Antibody binders against holo-[acyl-carrier-protein] synthase

The target is holo-[acyl-carrier-protein] synthase: MRREAFLESAIDCKSIAYNTAVLETGVDIVEIQRVAELAQRYGERFGQRVFGPEEWQTFRGRPHSLAARFAAKEAVIKALGSPNMALHEIRVVRVPGARPEVELVGRAHQRAEELGVRRVALSISHSHEYAVAVAVLERGPGVDRS
The starting design is an antibody Fv, with VH and VL each numbered sequentially along the chain: VH: QVQLQQSDAELVKPGASVKISCKASGYDVDLFPMHWAKQKPEQGLEWIGYISFRSGRIKYNEKFKGKATLTADKSSSTAYMQLNSLTSEDSAVYFCKRGLEGHWGQGTTLTVSS VL: DIQMTQSPASLSVSVGETVTITCRASENIGDYLAWYQQKQGKSPQLLVYAASSLKDGVPSRFSGSGSGTQYSLKINSLQSEDFGSYYCQHVYRSPYTFGGGTRLEIK

In silico complex, binder last:
């Protein structure tokens, strides 16, 4: 799947940087049945590798939730613009009634620091068959003391 | 340049409460939760918990529930940790840290003395 | 809770020697391990993340390795600035516990 955000960022990166924030985006869609089948087939290994222990413990057996989180992790990785990180390094955290948040560890954390990421916005939706997630991150220098 | 500036050292009596502050600058606090750790002399680091500036979400190490109360003020980019019912076991250096693997504050030394 | 057993507790070595510090987790923590250096009177600083990835700016004489429950930090050709304390921490699940630490001293 092509990473749309890379192309747009490369085109739009000239001398604007010191006056405006840069937005990076990622989107992912995943078939819920596919995630359910992987979870059933590989069990704890799949869960640990993709979700880590806390998300897996909470959401195993809930295929819509697993697929939504899978899509969210993929969308965030795409927005960070590097494949050199693992899905379990993007941790999706949700408070009832609030928008989903991410917590980054490992290579994902370090990539966000490299880019100077200020915010990550995440939105998730699903139908009966598919989950989709959109990530938008804001990066670039602050302007508060220029 | 990321900075985490903690409040000054405290000398307090047993049974009192103290509130340690951690002011963040050089980044937007929404992305990285503020974590807290306790270090008793030289060794013995313990993770206390974290708070999200964005949502106010909190996670505690069960060992510190009731002892520590985490709050944050996004408008001032400042996180706080209140420690209650102090005993000599609470004498330590307390650090804030940006995210799980991020920058650490300079530390705040707490001395609980009778 | 996951216990992190770090060894040795202290080590007395000379400049130029090679040092290995180990950290054992009570259960599989994957690559979710960080190493920190803390010089006397200072805050800890990240050396290694994801078990084996060096933080930018950390000298190449440092390396992390391991998987599962067994992890190591190796310092080749020790320099005078490397003396201090070293800690592992897992970032696998809360509570995110630390190893007991290793004090590295000049012989």
């Amino acid at each position: 799947m092509r990473r749309e955000a890379f192309l747009e960022s490369a085109i739009d990166c000239k001398s604007i940087a010191y006056n405006t924030a840069v937005l990076e985006t990622g989107v992912d869609i995943v078939e819920i049945q596919r995630v359910a089948e992987l979870a059933q087939r590989y069990g704890e290994r799949f869960g640990q590798r993709v979700f880590g222990p806390e998300e897996w413990q909470t959401f195993r057996g809930r295929p819509h939730s697993l697929a939504a989180r899978f899509a969210a992790k993929e969308a965030v990785i795409k927005a960070l613009g590097s494949p050199n990180m693992a899905l379990h390094e993007i941790r999706v955290v949700r408070v009832p009634g609030a928008r989903p948040e991410v917590e980054l560890v490992g290579r994902a954390h370090q990539r966000a620091e490299e880019l100077g990421v200020r915010r990550v916005a995440l939105s998730i939706s699903h139908s009966h068959e598919y989950a989709v997630a959109v990530a938008v991150l804001e990066r670039g220098p602050g302007v508060d003391r220029s | 340049q990321v900075q985490l500036q903690q409040s000054d050292a405290e000398l307090v009596k047993p049974g009192a409460s103290v509130k340690i502050s951690c002011k963040a600058s050089g980044y937007d606090v929404d992305l990285f939760p503020m974590h807290w750790a306790k270090q008793k002399p030289e060794q013995g680091l313990e993770w206390i918990g974290y708070i999200s500036f964005r949502s106010g979400r909190i996670k505690y190490n069960e060992k510190f529930k009731g002892k520590a109360t985490l709050t944050a003020d996004k408008s001032s980019s400042t996180a706080y940790m209140q420690l209650n019912s102090l005993t000599s076991e609470d004498s330590a250096v307390y650090f804030c840290k940006r995210g799980l693997e991020g920058h650490w504050g300079q530390g705040t030394t707490l001395t609980v003395s009778s | 809770d996951i216990q992190m057993t770090q060894s040795p507790a202290s080590l007395s070595v000379s400049v130029g020697e090679t040092v290995t510090i180990t950290c054992r987790a009570s259960e599989n923590i994957g690559d979710y391990l960080a190493w920190y250096q803390q010089k006397q009177g200072k805050s800890p600083q990240l050396l290694v993340y994801a078990a084996s990835s060096l933080k930018d700016g950390v000298p190449s004489r440092f390396s992390g390795s391991g998987s599962g429950t067994q992890y190591s930090l190796k310092i080749n050709s020790l320099q005078s600035e490397d003396f201090g304390s070293y800690y592992c921490q897992h970032v696998y699940r809360s509570p995110y516990t630390f190893g007991g630490g290793t004090r590295l001293e000049i012989k």
Every structure and every binding effect described here comes from computation, and none has been measured.

1. Q: What happens when VH F32, in CDR-H1, is shortened by the replacement F32->A?
A: The replacement is predicted to be tolerated, with no clear change in binding, so the starting design remains the running best. F32 packs against target H109, while A32 has no lasting contact with the target. The likely reading is that this aromatic contact contributes little here, since losing it costs nothing noticeable.

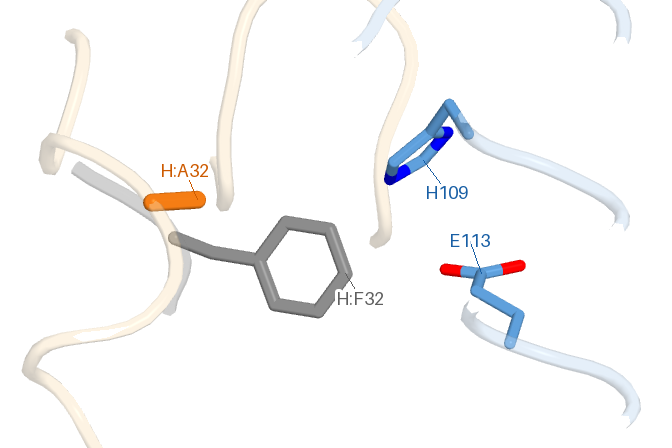
VH F32->A beside target H109 and E113, with the old side chain in gray, the new one in orange and the target's residues in blue. Dashes in these pictures mark polar contacts in a single prediction; some don't hold up in repeat predictions, and the text doesn't count them.

2. Q: Do two conservative VH replacements, L31->I in CDR-H1 and S55->T in CDR-H2, alter the design?
A: Together they are predicted to be tolerated, about level with the running best, which stays as it was. L31 packs on target V117 and V120; I31 keeps both and also touches R119. S55 hydrogen-bonds to target E101, and T55 keeps that bond while adding some packing. Each new side chain resembles the old one in size and polarity, which probably explains the small effect.

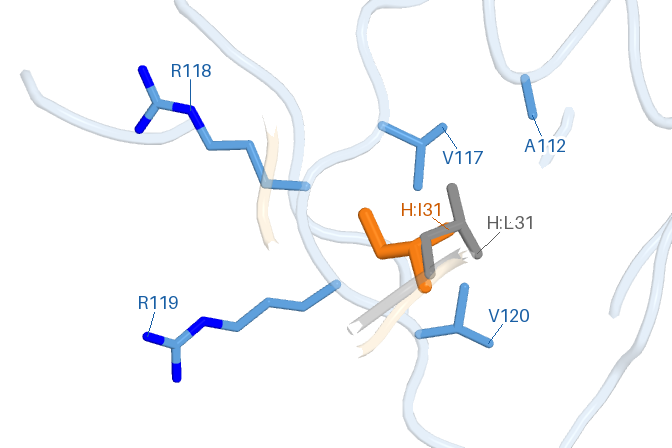
VH L31->I shown with target A112, V117, R118, R119 and V120.

3. Q: What if VH F32->I in CDR-H1 is combined with G102->K in CDR-H3?
A: This design is predicted to be badly damaging to binding, and the running best is unchanged. F32 packs on target H109, and G102 only grazes H109 and E113. With both replacements in place, the model no longer settles on a reliable placement against the target, so there are no new contacts to interpret. The pair alone cannot show which replacement is responsible.

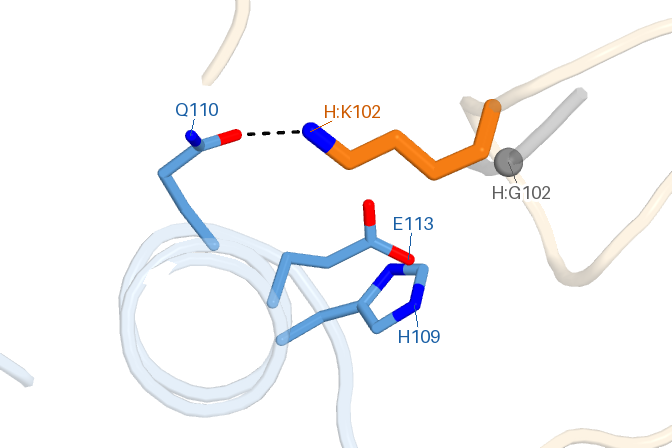
VH G102->K shown with target H109, Q110 and E113.

4. Q: And when VH G102 in CDR-H3 is replaced on its own, G102->L?
A: Binding is again predicted to diminish severely, and the running best stands. Because this is a single replacement, the loss belongs to position 102. The glycine makes only slight contact with target H109 and E113, yet the model finds no dependable placement once leucine is there. A plausible reason is size: glycine has no side chain, and a bulky one may not fit at this spot.

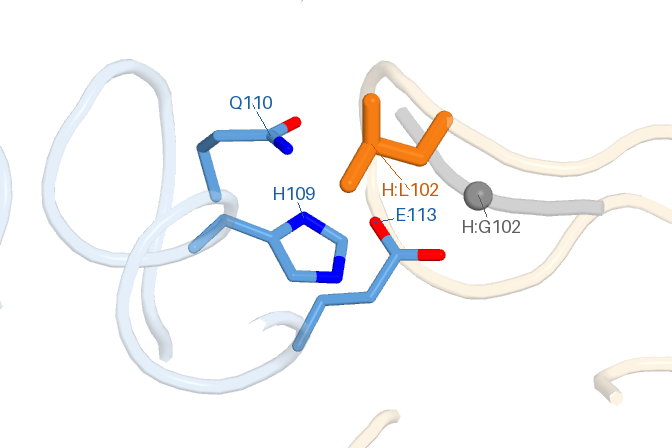
VH G102->L shown with target H109, Q110 and E113.

5. Q: How does the design respond to two VL replacements, A50->K in CDR-L2 and V91->L in CDR-L3?
A: The pair is predicted to be strongly damaging, and the running best is kept. A50 lies lightly against target E89 and R107, while V91 hydrogen-bonds to target R91 through its backbone. The altered design has no trustworthy placement on the target, so the fate of those contacts is unknown. Lysine does bring positive charge near R107, but nothing here separates its effect from that of leucine.

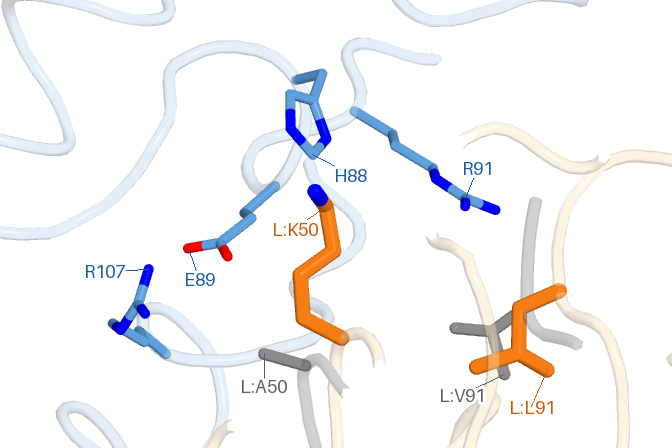
VL A50->K and V91->L shown with target H88, E89, R91 and R107.

6. Q: Can CDR-L3 of VL take V91->Q and Y92->W together?
A: Yes, the two are predicted to be tolerated, with binding about equal to the running best, which does not change. Q91 keeps the backbone hydrogen bond to target R91. Y92 hydrogen-bonds to target Q48 and packs on P53; W92 gives up the hydrogen bond but packs on Q48, P53 and H88. Elsewhere, VL K55 gains a salt bridge with target E113. One aromatic side chain replaces another, so broader packing may offset the lost polar contact.

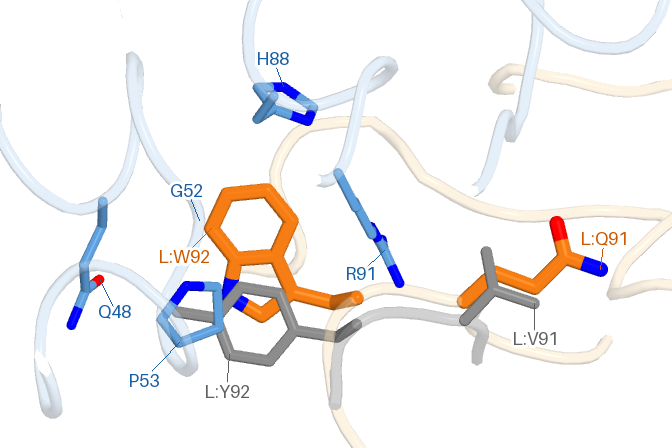
VL Y92->W and V91->Q shown with target Q48, G52, P53, H88 and R91.

7. Q: What do L100->H and E101->N, neighbors in CDR-H3 of VH, do together?
A: The pair is predicted to be highly advantageous, with a large gain, and this design becomes the running best. L100 packs on target E103 and V105; H100 hydrogen-bonds to E103 and still packs on V105. VH E101 hydrogen-bonds to the backbone of target G106; N101 keeps that bond, packs on H109 and adds a bond from its own backbone to Q110. VH Y50 also gains a hydrogen bond to target E103, while VH H35 loses its own. Polar side chains probably suit this mixed surface better, though the two contributions cannot be separated.

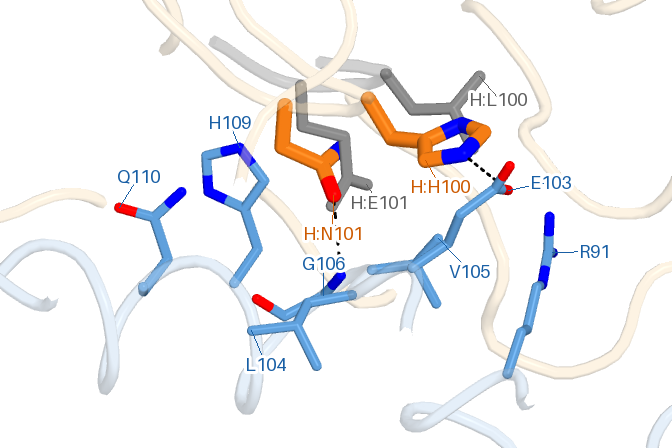
VH E101->N and L100->H shown with target R91, E103, L104, V105, G106, H109 and Q110.

8. Q: Does a larger aromatic side chain help at the edge of CDR-L3, with VL S94->Y?
A: No, it is predicted to diminish binding, and the running best is retained. S94 bonds to target E54 through its backbone; Y94 keeps this and packs on E54 as well. Other contacts are lost, however: the salt bridge from VH K59 to E54, and backbone hydrogen bonds from VH N101 to target Q110 and from VL Y92 to R91. The added bulk may disturb neighboring contacts that matter more than the packing it brings.

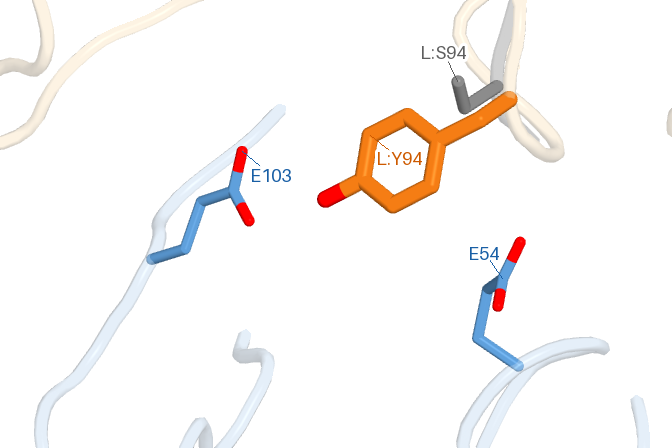
VL S94->Y shown with target E54 and E103.

9. Q: What follows from removing a single charge in CDR-H1, with VH D30->N?
A: The replacement is predicted to be severely damaging, so the running best stays in place. D30 packs on target R119, whereas N30 holds no steady contact with the target. Asparagine is close to aspartate in size but lacks its negative charge, so the likely cost is a weaker attraction to the positively charged R119. New contacts from VH P33 to target E103 and from VH R54 to E101 do not make up for it.

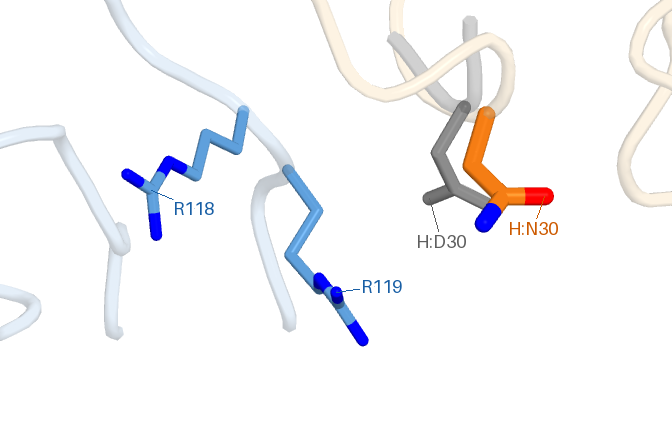
VH D30->N shown with target R118 and R119.

10. Q: What if an aromatic residue in CDR-L1 gives way to an acid, VL Y32->D?
A: This is predicted to boost binding plainly, and the design becomes the running best. Y32 packs on target H88, R91 and V105 and hydrogen-bonds to H88, including its backbone. D32 keeps a hydrogen bond to H88 and forms a salt bridge with R91, although it also sits near the like-charged E89. The new attraction to R91 probably outweighs both that repulsion and the lost packing.

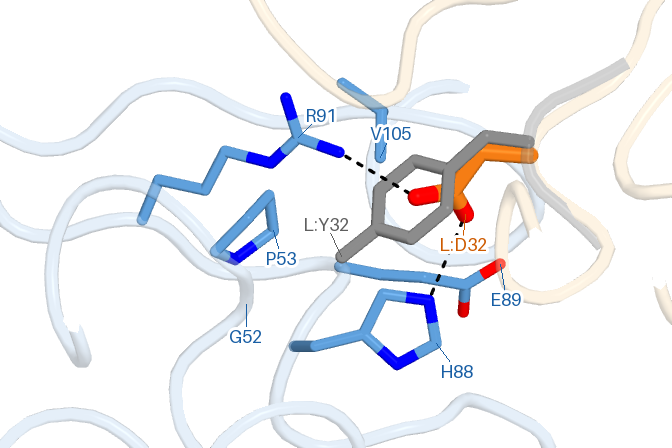
VL Y32->D shown with target G52, P53, H88, E89, R91 and V105.

11. Q: How does the design fare with VH S55->K in CDR-H2 and VL V91->I in CDR-L3?
A: The combination is predicted to diminish binding, and the running best is unchanged. S55 hydrogen-bonds to target E101, but K55 only skims V95. I91 keeps both contacts of V91, the backbone hydrogen bond to target R91 and the packing on V105. VL Y92 loses its backbone bond to R91. The clearest local loss is at VH 55, but the two replacements are not tested apart.

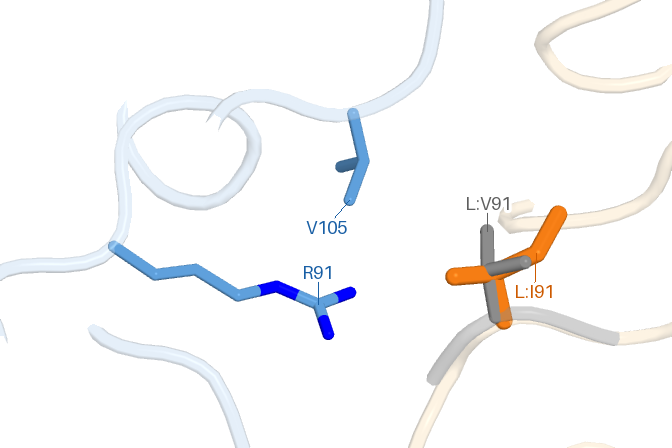
VL V91->I shown with target R91 and V105.

12. Q: Is there room for a long, charged side chain in CDR-L2, with VL S53->R?
A: It is predicted to be tolerated, with no real gain or loss, and the running best carries on. S53 makes only faint contact with target R107. R53 packs on that residue but places one positive charge near another. Packing and repulsion may roughly cancel.

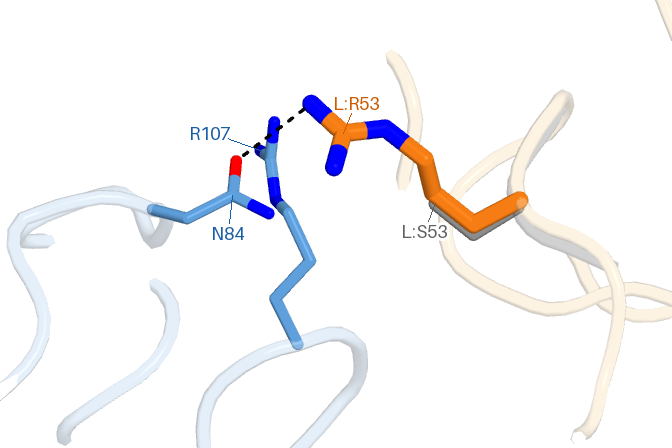
VL S53->R shown with target N84 and R107.

13. Q: What is the effect of VL G30->L in CDR-L1 together with R93->Y in CDR-L3?
A: Binding is predicted to stay about the same, so the pair is tolerated and the running best remains. G30 hydrogen-bonds to target H88 through its backbone; L30 preserves that and packs on Q48 and H88. R93 and Y93 both pack on target P53 and E54. With the original contacts retained, a small effect is reasonable, though the extra leucine packing brings no visible benefit.

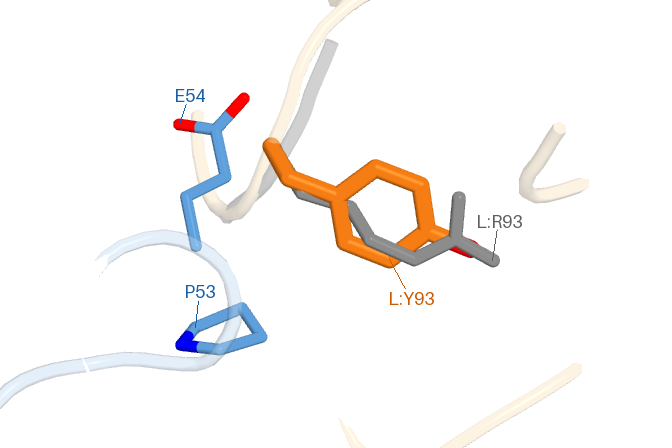
VL R93->Y shown with target P53 and E54.

14. Q: Can histidine stand in at two VH positions, R57->H in CDR-H2 and G102->H in CDR-H3?
A: The pair is predicted to be strongly damaging, and the running best is untouched. R57 packs on target V93 and V95 and forms salt bridges with E101 and E103; H57 keeps only the packing. H102 gains packing on H109 and Q110 and a hydrogen bond to Q110, while nearby contacts to Q110 from VH N101 and VL K55 disappear. Losing the salt bridges is a likely part of the cost, but the share of each replacement is unresolved.

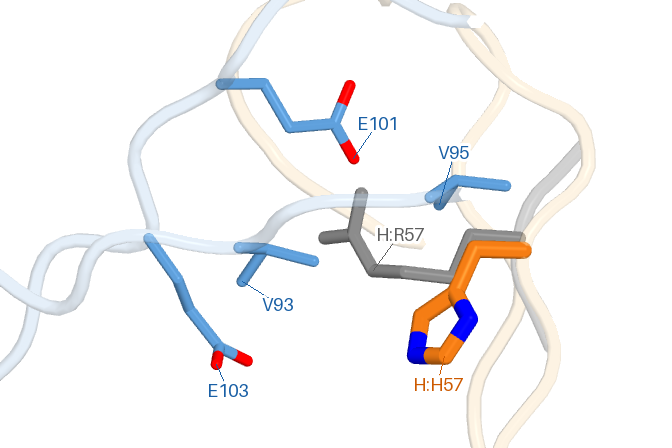
VH R57->H shown with target V93, V95, E101 and E103.

15. Q: What does proline do at VH position 32 in CDR-H1, with F32->P?
A: It is predicted to diminish binding, and the running best holds. P32, like the alanine tried earlier, loses the packing on target H109, and VH R98 also stops packing on E113. Alanine was tolerated in the starting design, so the missing H109 contact does not by itself explain this result. The contacts leave the cause open.

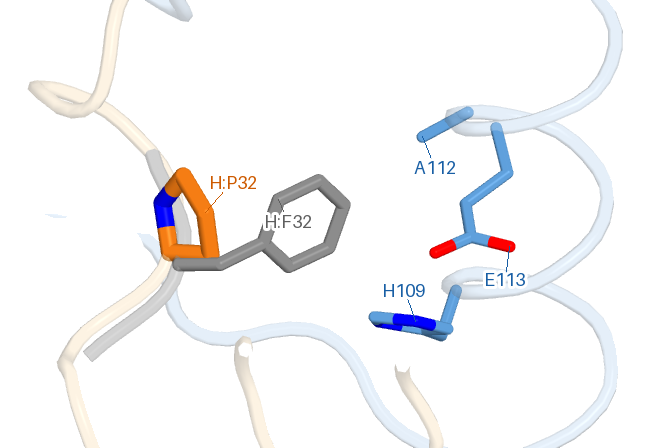
VH F32->P shown with target H109, A112 and E113.

16. Q: Do two tyrosines in CDR-H3, VH G99->Y and N101->Y, improve the design?
A: No, they are predicted to diminish binding, leaving the running best as it was. G99 hardly meets target H109, while Y99 packs on L104 and H109 and hydrogen-bonds to the backbone of L104. Y101 keeps the bond to the backbone of target G106 but loses N101's backbone bond to Q110. VH Y50 and R98 also lose packing on target E103 and E113. The added bulk may upset this crowded loop, with the two tyrosines' effects inseparable.

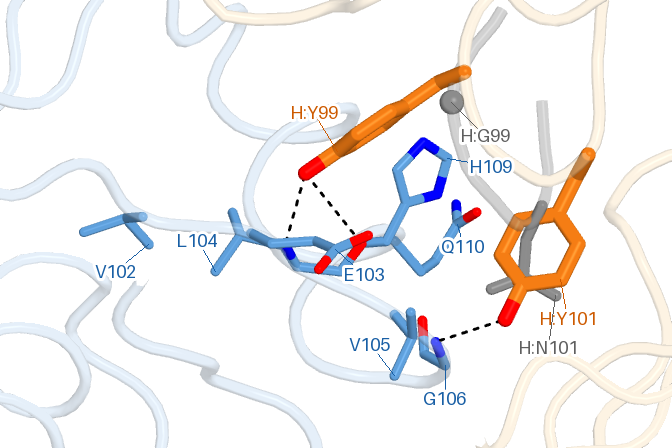
VH N101->Y and G99->Y shown with target V102, E103, L104, V105, G106, H109 and Q110.

The overall best design carries VH L100->H, VH E101->N and VL Y32->D, and is predicted to bind far better than the starting design: VH: QVQLQQSDAELVKPGASVKISCKASGYDVDLFPMHWAKQKPEQGLEWIGYISFRSGRIKYNEKFKGKATLTADKSSSTAYMQLNSLTSEDSAVYFCKRGHNGHWGQGTTLTVSS VL: DIQMTQSPASLSVSVGETVTITCRASENIGDDLAWYQQKQGKSPQLLVYAASSLKDGVPSRFSGSGSGTQYSLKINSLQSEDFGSYYCQHVYRSPYTFGGGTRLEIK

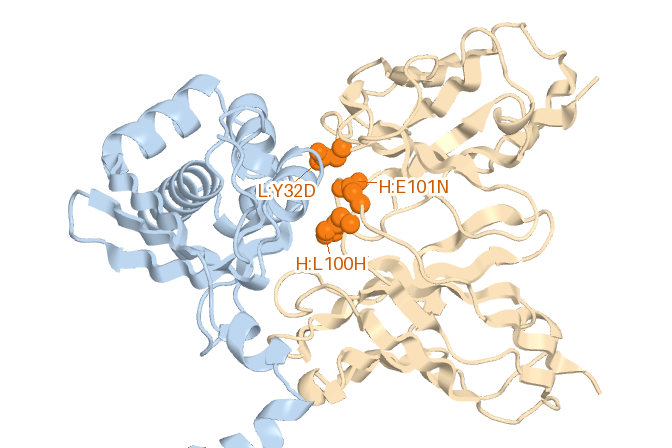
The whole final complex, with the target in pale blue, the binder in pale orange and the side chains that differ from the start as orange spheres.

Q: What does this target want from a binder?
A: The predictions favor matching charges across a surface where arginines and glutamates lie close together. Acids suit the arginines: VH D30 near target R119 is the clearest case, since removing its charge alone is very costly, and VL D32 gains from R91 despite the nearby E89. A base suits the glutamates: VH R57 reaches target E101 and E103, although its replacement was tested only alongside a change at G102.

In CDR-H3, the predictions favor polar H100 and N101 as a pair, facing target E103, V105, G106, H109 and Q110. They also favor leaving VH G102 without a side chain. Leucine alone is severely damaging there, and the designs with lysine or histidine, each paired with another replacement, fare as badly.

Elsewhere, small VL S94 is preferred to tyrosine. At VH S55, threonine is tolerated in a pair, while lysine appears in a weaker pair; keeping a hydrogen bond to target E101 is the cautious choice. VH F32 can become alanine in the starting design, but proline is unfavorable in the later one. VL V91 remains uncertain, because every replacement there came with another.

What to avoid, on these predictions, is bulk at VH G102, loss of the acid at VH D30, and the assumption that more contact means better binding: VL S94->Y adds packing on target E54 and is still predicted to be worse.